# Substitutions in a minibinder against a Planctomycetaceae tetratricopeptide repeat protein

The target was a tetratricopeptide repeat protein from Planctomycetaceae, possibly a single domain of it. Its site was mostly helical and combined aromatic and aliphatic side chains with charged and polar ones.

Target sequence: MTRREKLQQMLQDSPEDTFLLYGMAMDYASSQEWEPALATFDQVLSVDPGYVAAYFQKGQILARMDRIDDARSVLSEGIEVGRKVGEDHAVGEMTDFLQSL

Starting 80-residue minibinder: MEEEEEEERAARRIRSRRRRRRIMRELALDLIPLFPRIDPGSAVTQRVRKEAREKLADVERESRAVEAEERFFRRRRERD

Co-folded model of the target and the binder:
């Protein structure tokens, strides 16, 4: 079974498991399937709006797609969420990346 | 007759749980290197890798519990 097939099968039984959803989104990204990756990160955020890693990954993907204004928007949202949940290192990383755009 | 059906249902549940644990273990191992390759050194990525390792530890802990359960059901089938 491929990594994607394993993720699909496990998500049938646990459709809101954020680890599995995050892994699926990263699998899409590793294959440069940007739109499915973004949609799957949105699923992560629908389950857990405080999943700071998902904001960072979306911002990086959007930047690779040359959607810079969208990347800035999602990174700004992730920075705000990261401050609320106390993820100071992630806030710093996202701030540095946002400034490089 | 009903005992045999119950034992077969229990065996199917054990096989299903074993298969799911194997798949989760394989996924955790598959995903750990993927995260560093896409965003190596990120503190955000390191947290997700830690979660993957925790999933592996959970699978191993559950595997021991299920092996003890399998020994129990095997002994019952051997006592005809």
């Amino acid at each position: 079974m491929t990594r994607r097939e394993k993720l699909q099968q496990m998500l049938q039984d646990s459709p809101e498991d954020t680890f599995l959803l995050y892994g699926m989104a990263m699998d899409y990204a590793s294959s440069q399937e940007w739109e499915p990756a973004l949609a799957t990160f949105d699923q992560v955020l629908s389950v857990d709006p405080g999943y700071v890693a998902a904001y960072f990954q979306k911002g990086q993907i959007l930047a690779r797609m040359d959607r810079i204004d969208d990347a800035r928007s999602v990174l700004s949202e992730g920075i705000e969420v990261g401050r609320k949940v106390g993820e100071d290192h992630a806030v710093g990383e996202m701030t540095d990346f946002l400034q490089s755009l | 007759m009903e005992e045999e059906e119950e034992e077969e249902r229990a065996a199917r549940r054990i096989r299903s749980r074993r298969r799911r644990r194997r798949i989760m273990r394989e996924l955790a191992l598959d995903l750990i290197p993927l995260f560093p390759r896409i965003d190596p050194g990120s503190a955000v990525t390191q947290r997700v890798r830690k979660e993957a390792r925790e999933k592996l530890a959970d699978v191993e802990r559950e595997s021991r519990a299920v092996e003890a359960e399998e020994r129990f059901f095997r002994r019952r089938r051997e006592r005809d």

All structures and outcomes described here were computed, not measured. Each variant was made from, and compared with, the incumbent, the best design up to that point. All substitutions were in the binder, which met the target through two helices and their connecting loop.

## 1. L31S + A52W

Binder Leu31, in helix 1, lay against target Arg3, Phe19 and Gly23, while Ala52, in helix 2, also touched Phe19. Predicted binding was reduced. The variant could not be placed reliably, perhaps because serine removed nonpolar contact or tryptophan crowded Phe19.

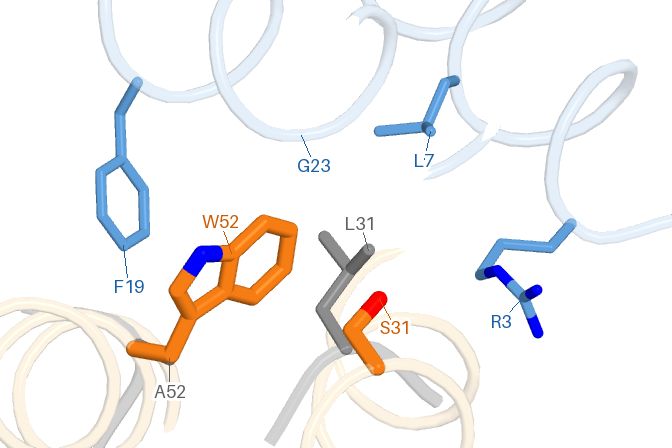
L31S + A52W with target Arg3, Leu7, Phe19 and Gly23, showing old side chains in gray, new ones in orange and target residues in blue. Each close-up shows one of several predicted models, with close polar atoms joined by dashes; some don't hold up in repeat predictions, and the text doesn't count them.

## 2. L27W + S42E

In helix 1, binder Leu27 contacted target Lys6, Leu7 and Met10, and in the loop Ser42 hydrogen-bonded to target Glu93. The variant was a far poorer predicted binder, with no dependable pose. Tryptophan may have been too bulky, or glutamate may have repelled Glu93.

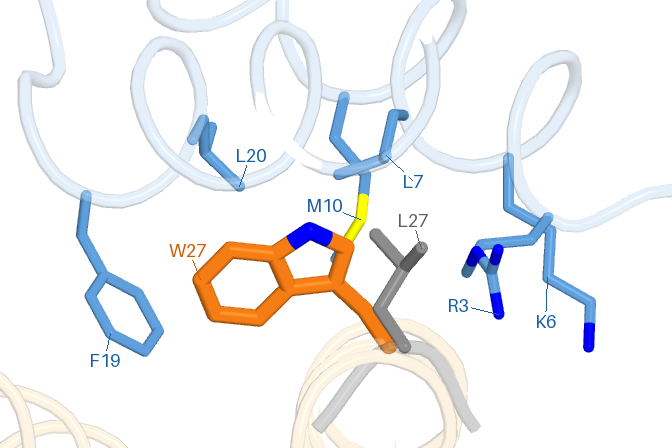
L27W with target Lys6, Leu7, Met10 and neighbors.

## 3. A28L + V48Q + E51K + K55I

Binder Ala28, in helix 1, had no steady target contact. In helix 2, Val48 touched target Tyr22, Glu51 hydrogen-bonded to target Tyr51, and Lys55 met target Phe19 and formed a salt bridge with target Asp17. The modelled interface improved greatly, and the variant became the incumbent.

Binder Leu28, Lys51 and Ile55 all lay against Phe19. Binder Gln48 took over the hydrogen bond to Tyr51 and touched target Tyr22 and Ala53. Fuller burial of the Phe19 ring plausibly outweighed the lost salt bridge, although no single substitution could be credited.

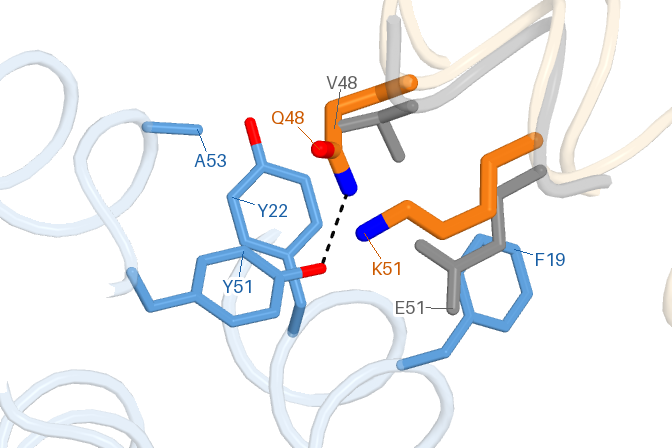
V48Q + E51K with target Phe19, Tyr22, Tyr51 and Ala53.

## 4. Q48A

Binder Gln48 sat among target Tyr22, Tyr51 and Ala53, hydrogen-bonding to Tyr51. The alanine variant was predicted to bind more weakly. Ala48 only grazed target Phe19 and Tyr22, which suggested that glutamine's reach and amide group were useful here.

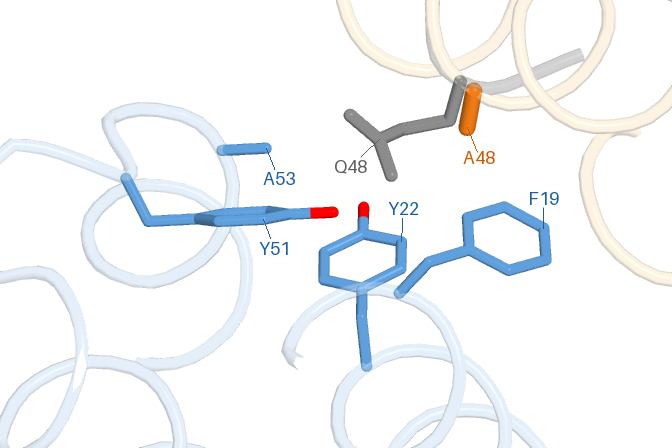
Q48A with target Phe19, Tyr22, Tyr51 and Ala53.

## 5. I38Y + R47A + K51E + I55R

Binder Ile38, at the end of helix 1, touched target Met26 and Ser30. In helix 2, Arg47 formed a salt bridge with target Glu87, while Lys51 and Ile55 contacted target Phe19. Predicted binding was essentially unchanged, and the incumbent stayed.

Tyr38 and Ala47 made no steady contact. Glu51 and Arg55 remained on Phe19, and Arg55 paired with target Asp17. Gains and losses may have cancelled.

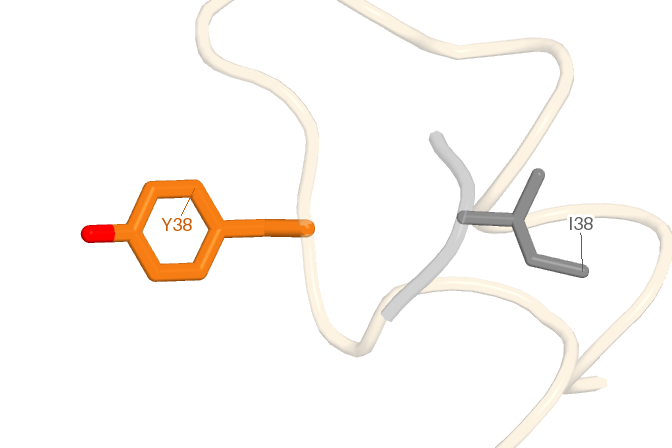
I38Y, with the old binder laid onto the new pose and no target residue near enough to draw.

## 6. L31Y + S42H + Q48W + A52Y

Binder Leu31 and Ala52 both touched target Phe19, while binder Ser42 and Gln48 hydrogen-bonded to target Glu93 and Tyr51, respectively. The combination was expected to hurt severely. No reliable complex emerged, possibly because four larger rings overfilled a closely fitted surface.

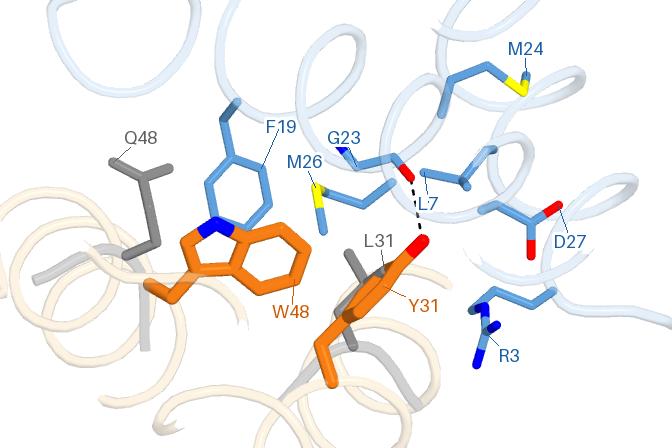
L31Y + Q48W with target Arg3, Phe19, Gly23, Met26 and neighbors.

## 7. L31M + V44S

Binder Leu31 contacted target Arg3, Phe19 and Gly23, and Val44, early in helix 2, nestled against target Ala53, Phe56 and Ala90. Predicted binding was sharply reduced, and the pose was uncertain. Serine probably suited that nonpolar patch poorly, though the more flexible methionine could also have been responsible.

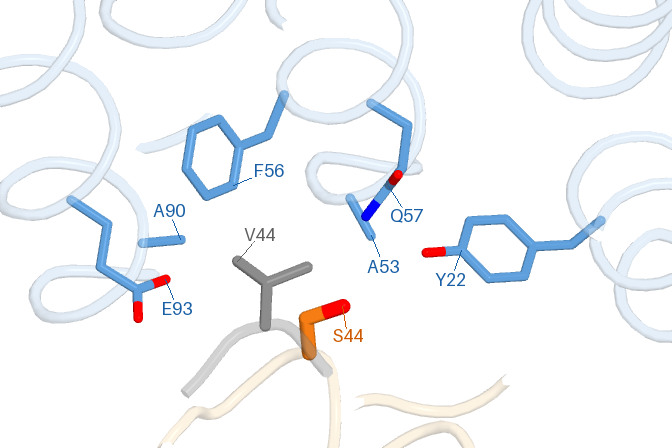
V44S with target Ala53, Phe56, Ala90 and neighbors.

## 8. I38E

Binder Ile38 rested on target Met26 and Ser30. With glutamate there, the modelled interface deteriorated. Glu38 merely brushed target Gln60 and Arg64, and binder Asp39 lost its hydrogen bond to Gln60. A carboxylate was apparently a poor replacement for nonpolar contact with methionine.

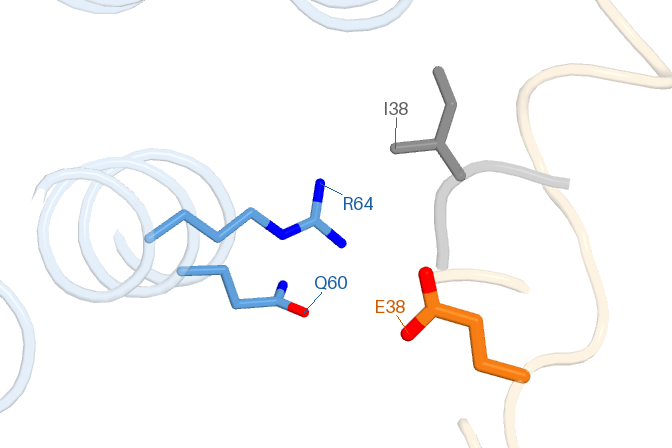
I38E with target Gln60 and Arg64, the old binder laid onto the new pose.

## 9. M24Y + L31N + L34T + Q48N

Along binder helix 1, Met24 touched target Met10 and Leu20, Leu31 met target Arg3, Phe19 and Gly23, and Leu34 met target Arg3 and Met26. Binder Gln48 hydrogen-bonded to target Tyr51. The variant was predicted to bind much more weakly and had no trustworthy pose. Making two interface leucines polar was one plausible cause.

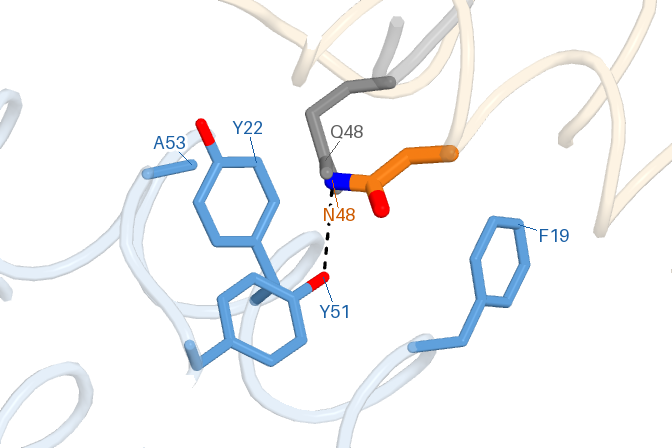
Q48N with target Phe19, Tyr22, Tyr51 and Ala53.

## 10. A52R

The small side chain of binder Ala52 lay against target Phe19. This substitution alone gave a far poorer predicted binder. Arg52 found no steady partner, binder Met24 lost target Leu20, and binder Ile38 lost target Met26. The long, charged side chain probably could not fit beside Phe19 and shifted the binder.

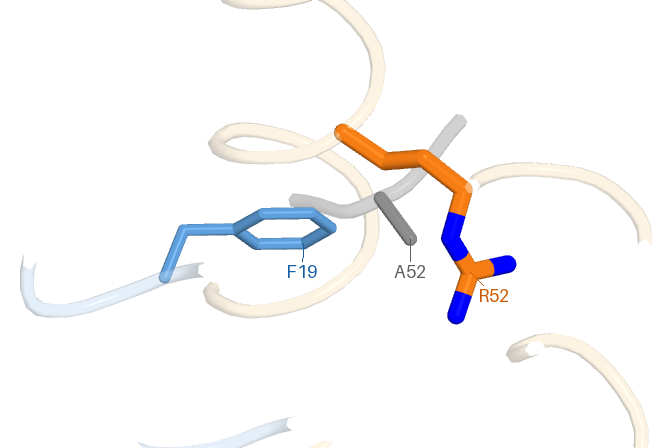
A52R with target Phe19.

## 11. L31V + D39S

Binder Leu31 lay on target Arg3, Phe19 and Gly23, and Asp39, in the loop, hydrogen-bonded to target Gln57 and Gln60. The pair was expected to hurt greatly. The complex could not be modelled with confidence, but both shorter side chains may have fallen short of their partners.

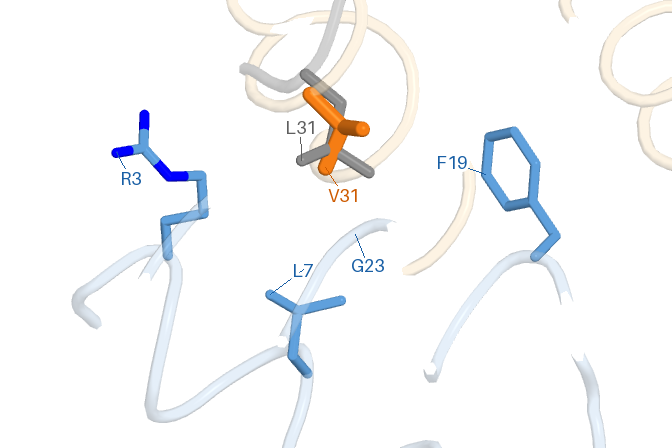
L31V with target Arg3, Leu7, Phe19 and Gly23.

## 12. L28V + F35Y + I38T + D39E

In binder helix 1, Leu28 touched target Phe19, Phe35 spanned target Phe19, Tyr22 and Met26, and Ile38 met target Met26 and Ser30. Binder Asp39 hydrogen-bonded to target Gln57 and Gln60. Predicted binding was reduced.

Val28 still reached Phe19, but Tyr35 kept only Tyr22 and Met26, and neither Thr38 nor Glu39 held a contact. Looser packing near the end of helix 1 was a likely explanation.

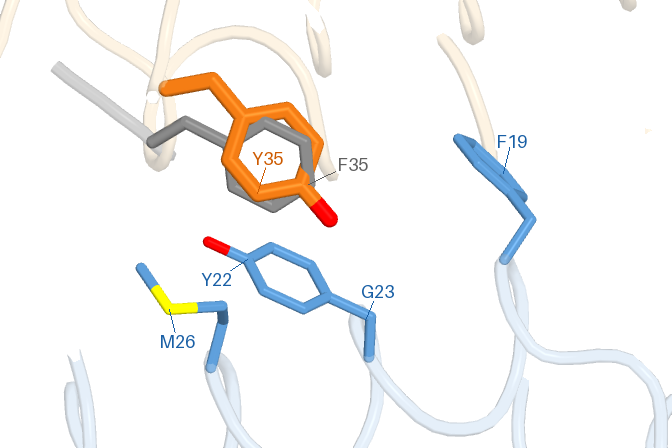
F35Y with target Phe19, Tyr22, Gly23 and Met26.

## 13. E26Y + F35M

Binder Glu26, in helix 1, lay beside target Lys6, and binder Phe35 contacted target Phe19, Tyr22 and Met26. The modelled interface deteriorated markedly, leaving no reliable pose. Loss of aromatic packing at position 35 may have been the cause, but its effect was not separated from that of E26Y.

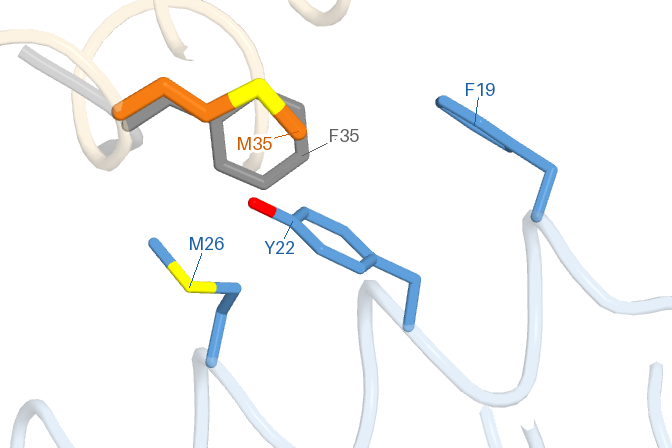
F35M with target Phe19, Tyr22 and Met26.

## 14. L34F

Binder Leu34 touched target Arg3 and Met26. The variant was predicted to bind more tightly and became the incumbent. Phe34 kept those partners and also reached target Asp27 and Ser30, while the salt bridge from binder Asp30 moved from target Lys6 to Arg3. The broader ring probably covered more of the target helix.

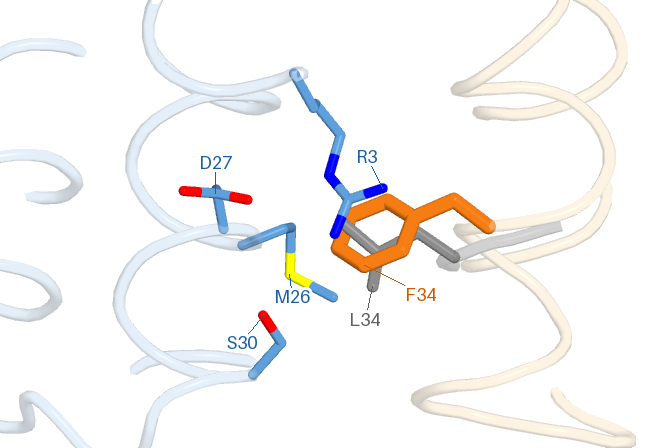
L34F with target Arg3, Met26, Asp27 and Ser30.

## 15. R21T + I38F

Binder Arg21, in helix 1, had no steady target contact, whereas Ile38 met target Met26 and Ser30. Predicted binding was improved, and both substitutions passed into the incumbent.

Thr21 also lacked a partner, and Phe38 touched the same residues as isoleucine had. The ring may have fitted Met26 more closely, but the contacts did not explain the gain, and neither substitution was tested alone.

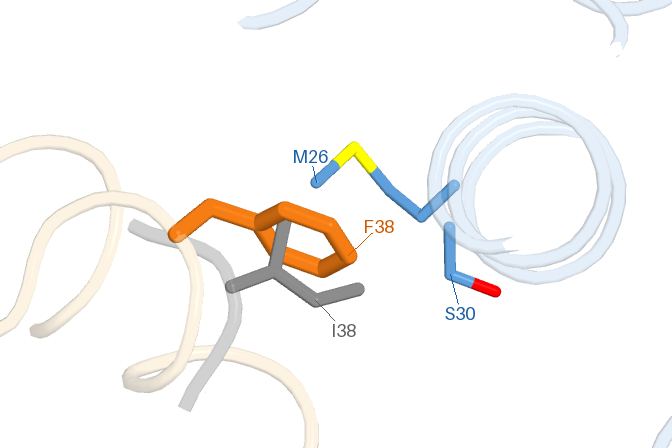
I38F with target Met26 and Ser30.

## 16. F38Y + A43P

Binder Phe38 lay on target Met26 and Ser30. Ala43, at the start of helix 2, touched target His89 and made a backbone hydrogen bond to target Glu93. The variant was a poorer predicted binder.

Tyr38 had no steady contact, and Pro43, which lacks a backbone amide hydrogen, kept His89 but lost the hydrogen bond. Either loss could have mattered.

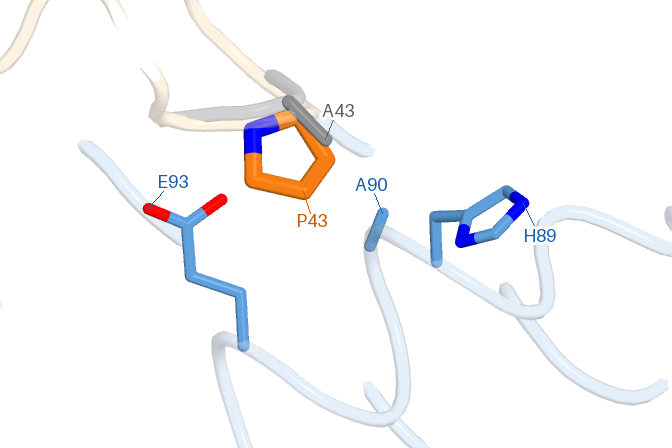
A43P with target His89, Ala90 and Glu93.

## 17. A43P

Binder Ala43, which touched target His89 and hydrogen-bonded to target Glu93, was replaced on its own. Predicted binding was about the same, and the incumbent was retained.

Pro43 again lost the hydrogen bond, while binder Val44 gained contact with Glu93, perhaps in compensation. This pointed to F38Y as the liability in variant 16, possibly because its hydroxyl was poorly accommodated near target Met26.

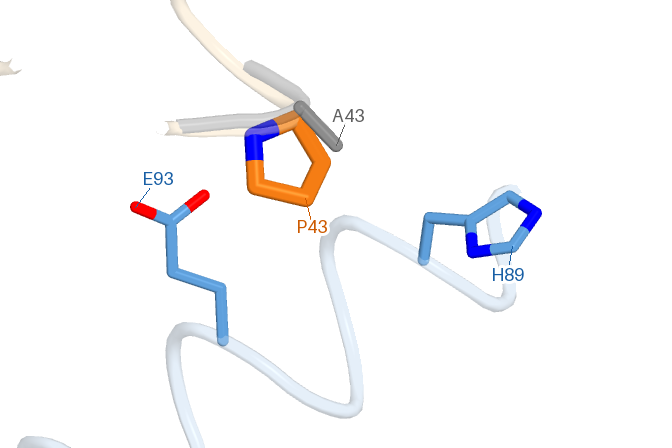
A43P with target His89 and Glu93.

## Final design

The best design was variant 15, which carried R21T + A28L + L34F + I38F + V48Q + E51K + K55I. It was predicted to bind far more tightly than the starting design, and its interface was modelled with confidence.

Final sequence: MEEEEEEERAARRIRSRRRRTRIMRELLLDLIPFFPRFDPGSAVTQRQRKKAREILADVERESRAVEAEERFFRRRRERD

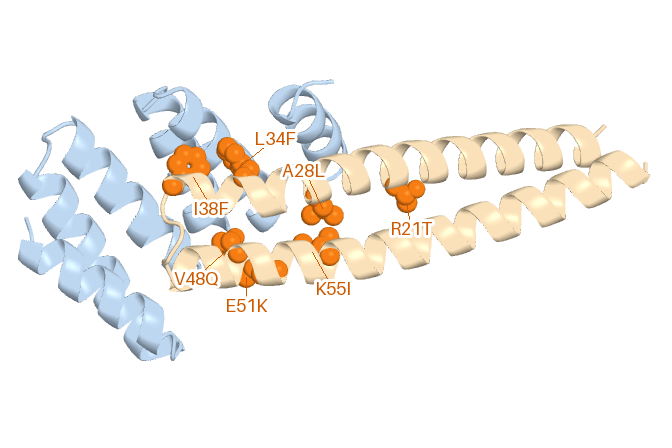
The final complex, with the target in pale blue, the binder in pale orange and side chains that differ from the start as orange spheres.

## What the predictions favored

The predictions favored nonpolar cover for target Phe19 and Met26. Around Phe19, the binder supplied Leu28, Leu31, Phe35 and Ile55, along with the long side chain of Lys51 and a small Ala52. Over Met26, the preferred arrangement was phenylalanine at binder positions 34, 35 and 38, with the clearest evidence at 34. Binder Met24 and Leu27 extended this surface toward target Met10 and Leu7, and Val44 occupied the patch at target Ala53, Phe56 and Ala90.

Among polar residues, binder Gln48 was best supported, being long enough to hydrogen-bond to target Tyr51. Binder Ser42 and Arg47 paired with target Glu93 and Glu87, but their individual value was not established.

The predictions argued against arginine at binder position 52, alanine at 48, and glutamate or tyrosine at 38. Every variant that replaced Leu27, Leu31, Phe35, Ser42 or Val44, or put a ring at 52, also fared worse, though always with other substitutions present. The favored course was to preserve those residues, keep position 52 small, and add aromatic surface where helix 1 passed over target Met26 and Ser30.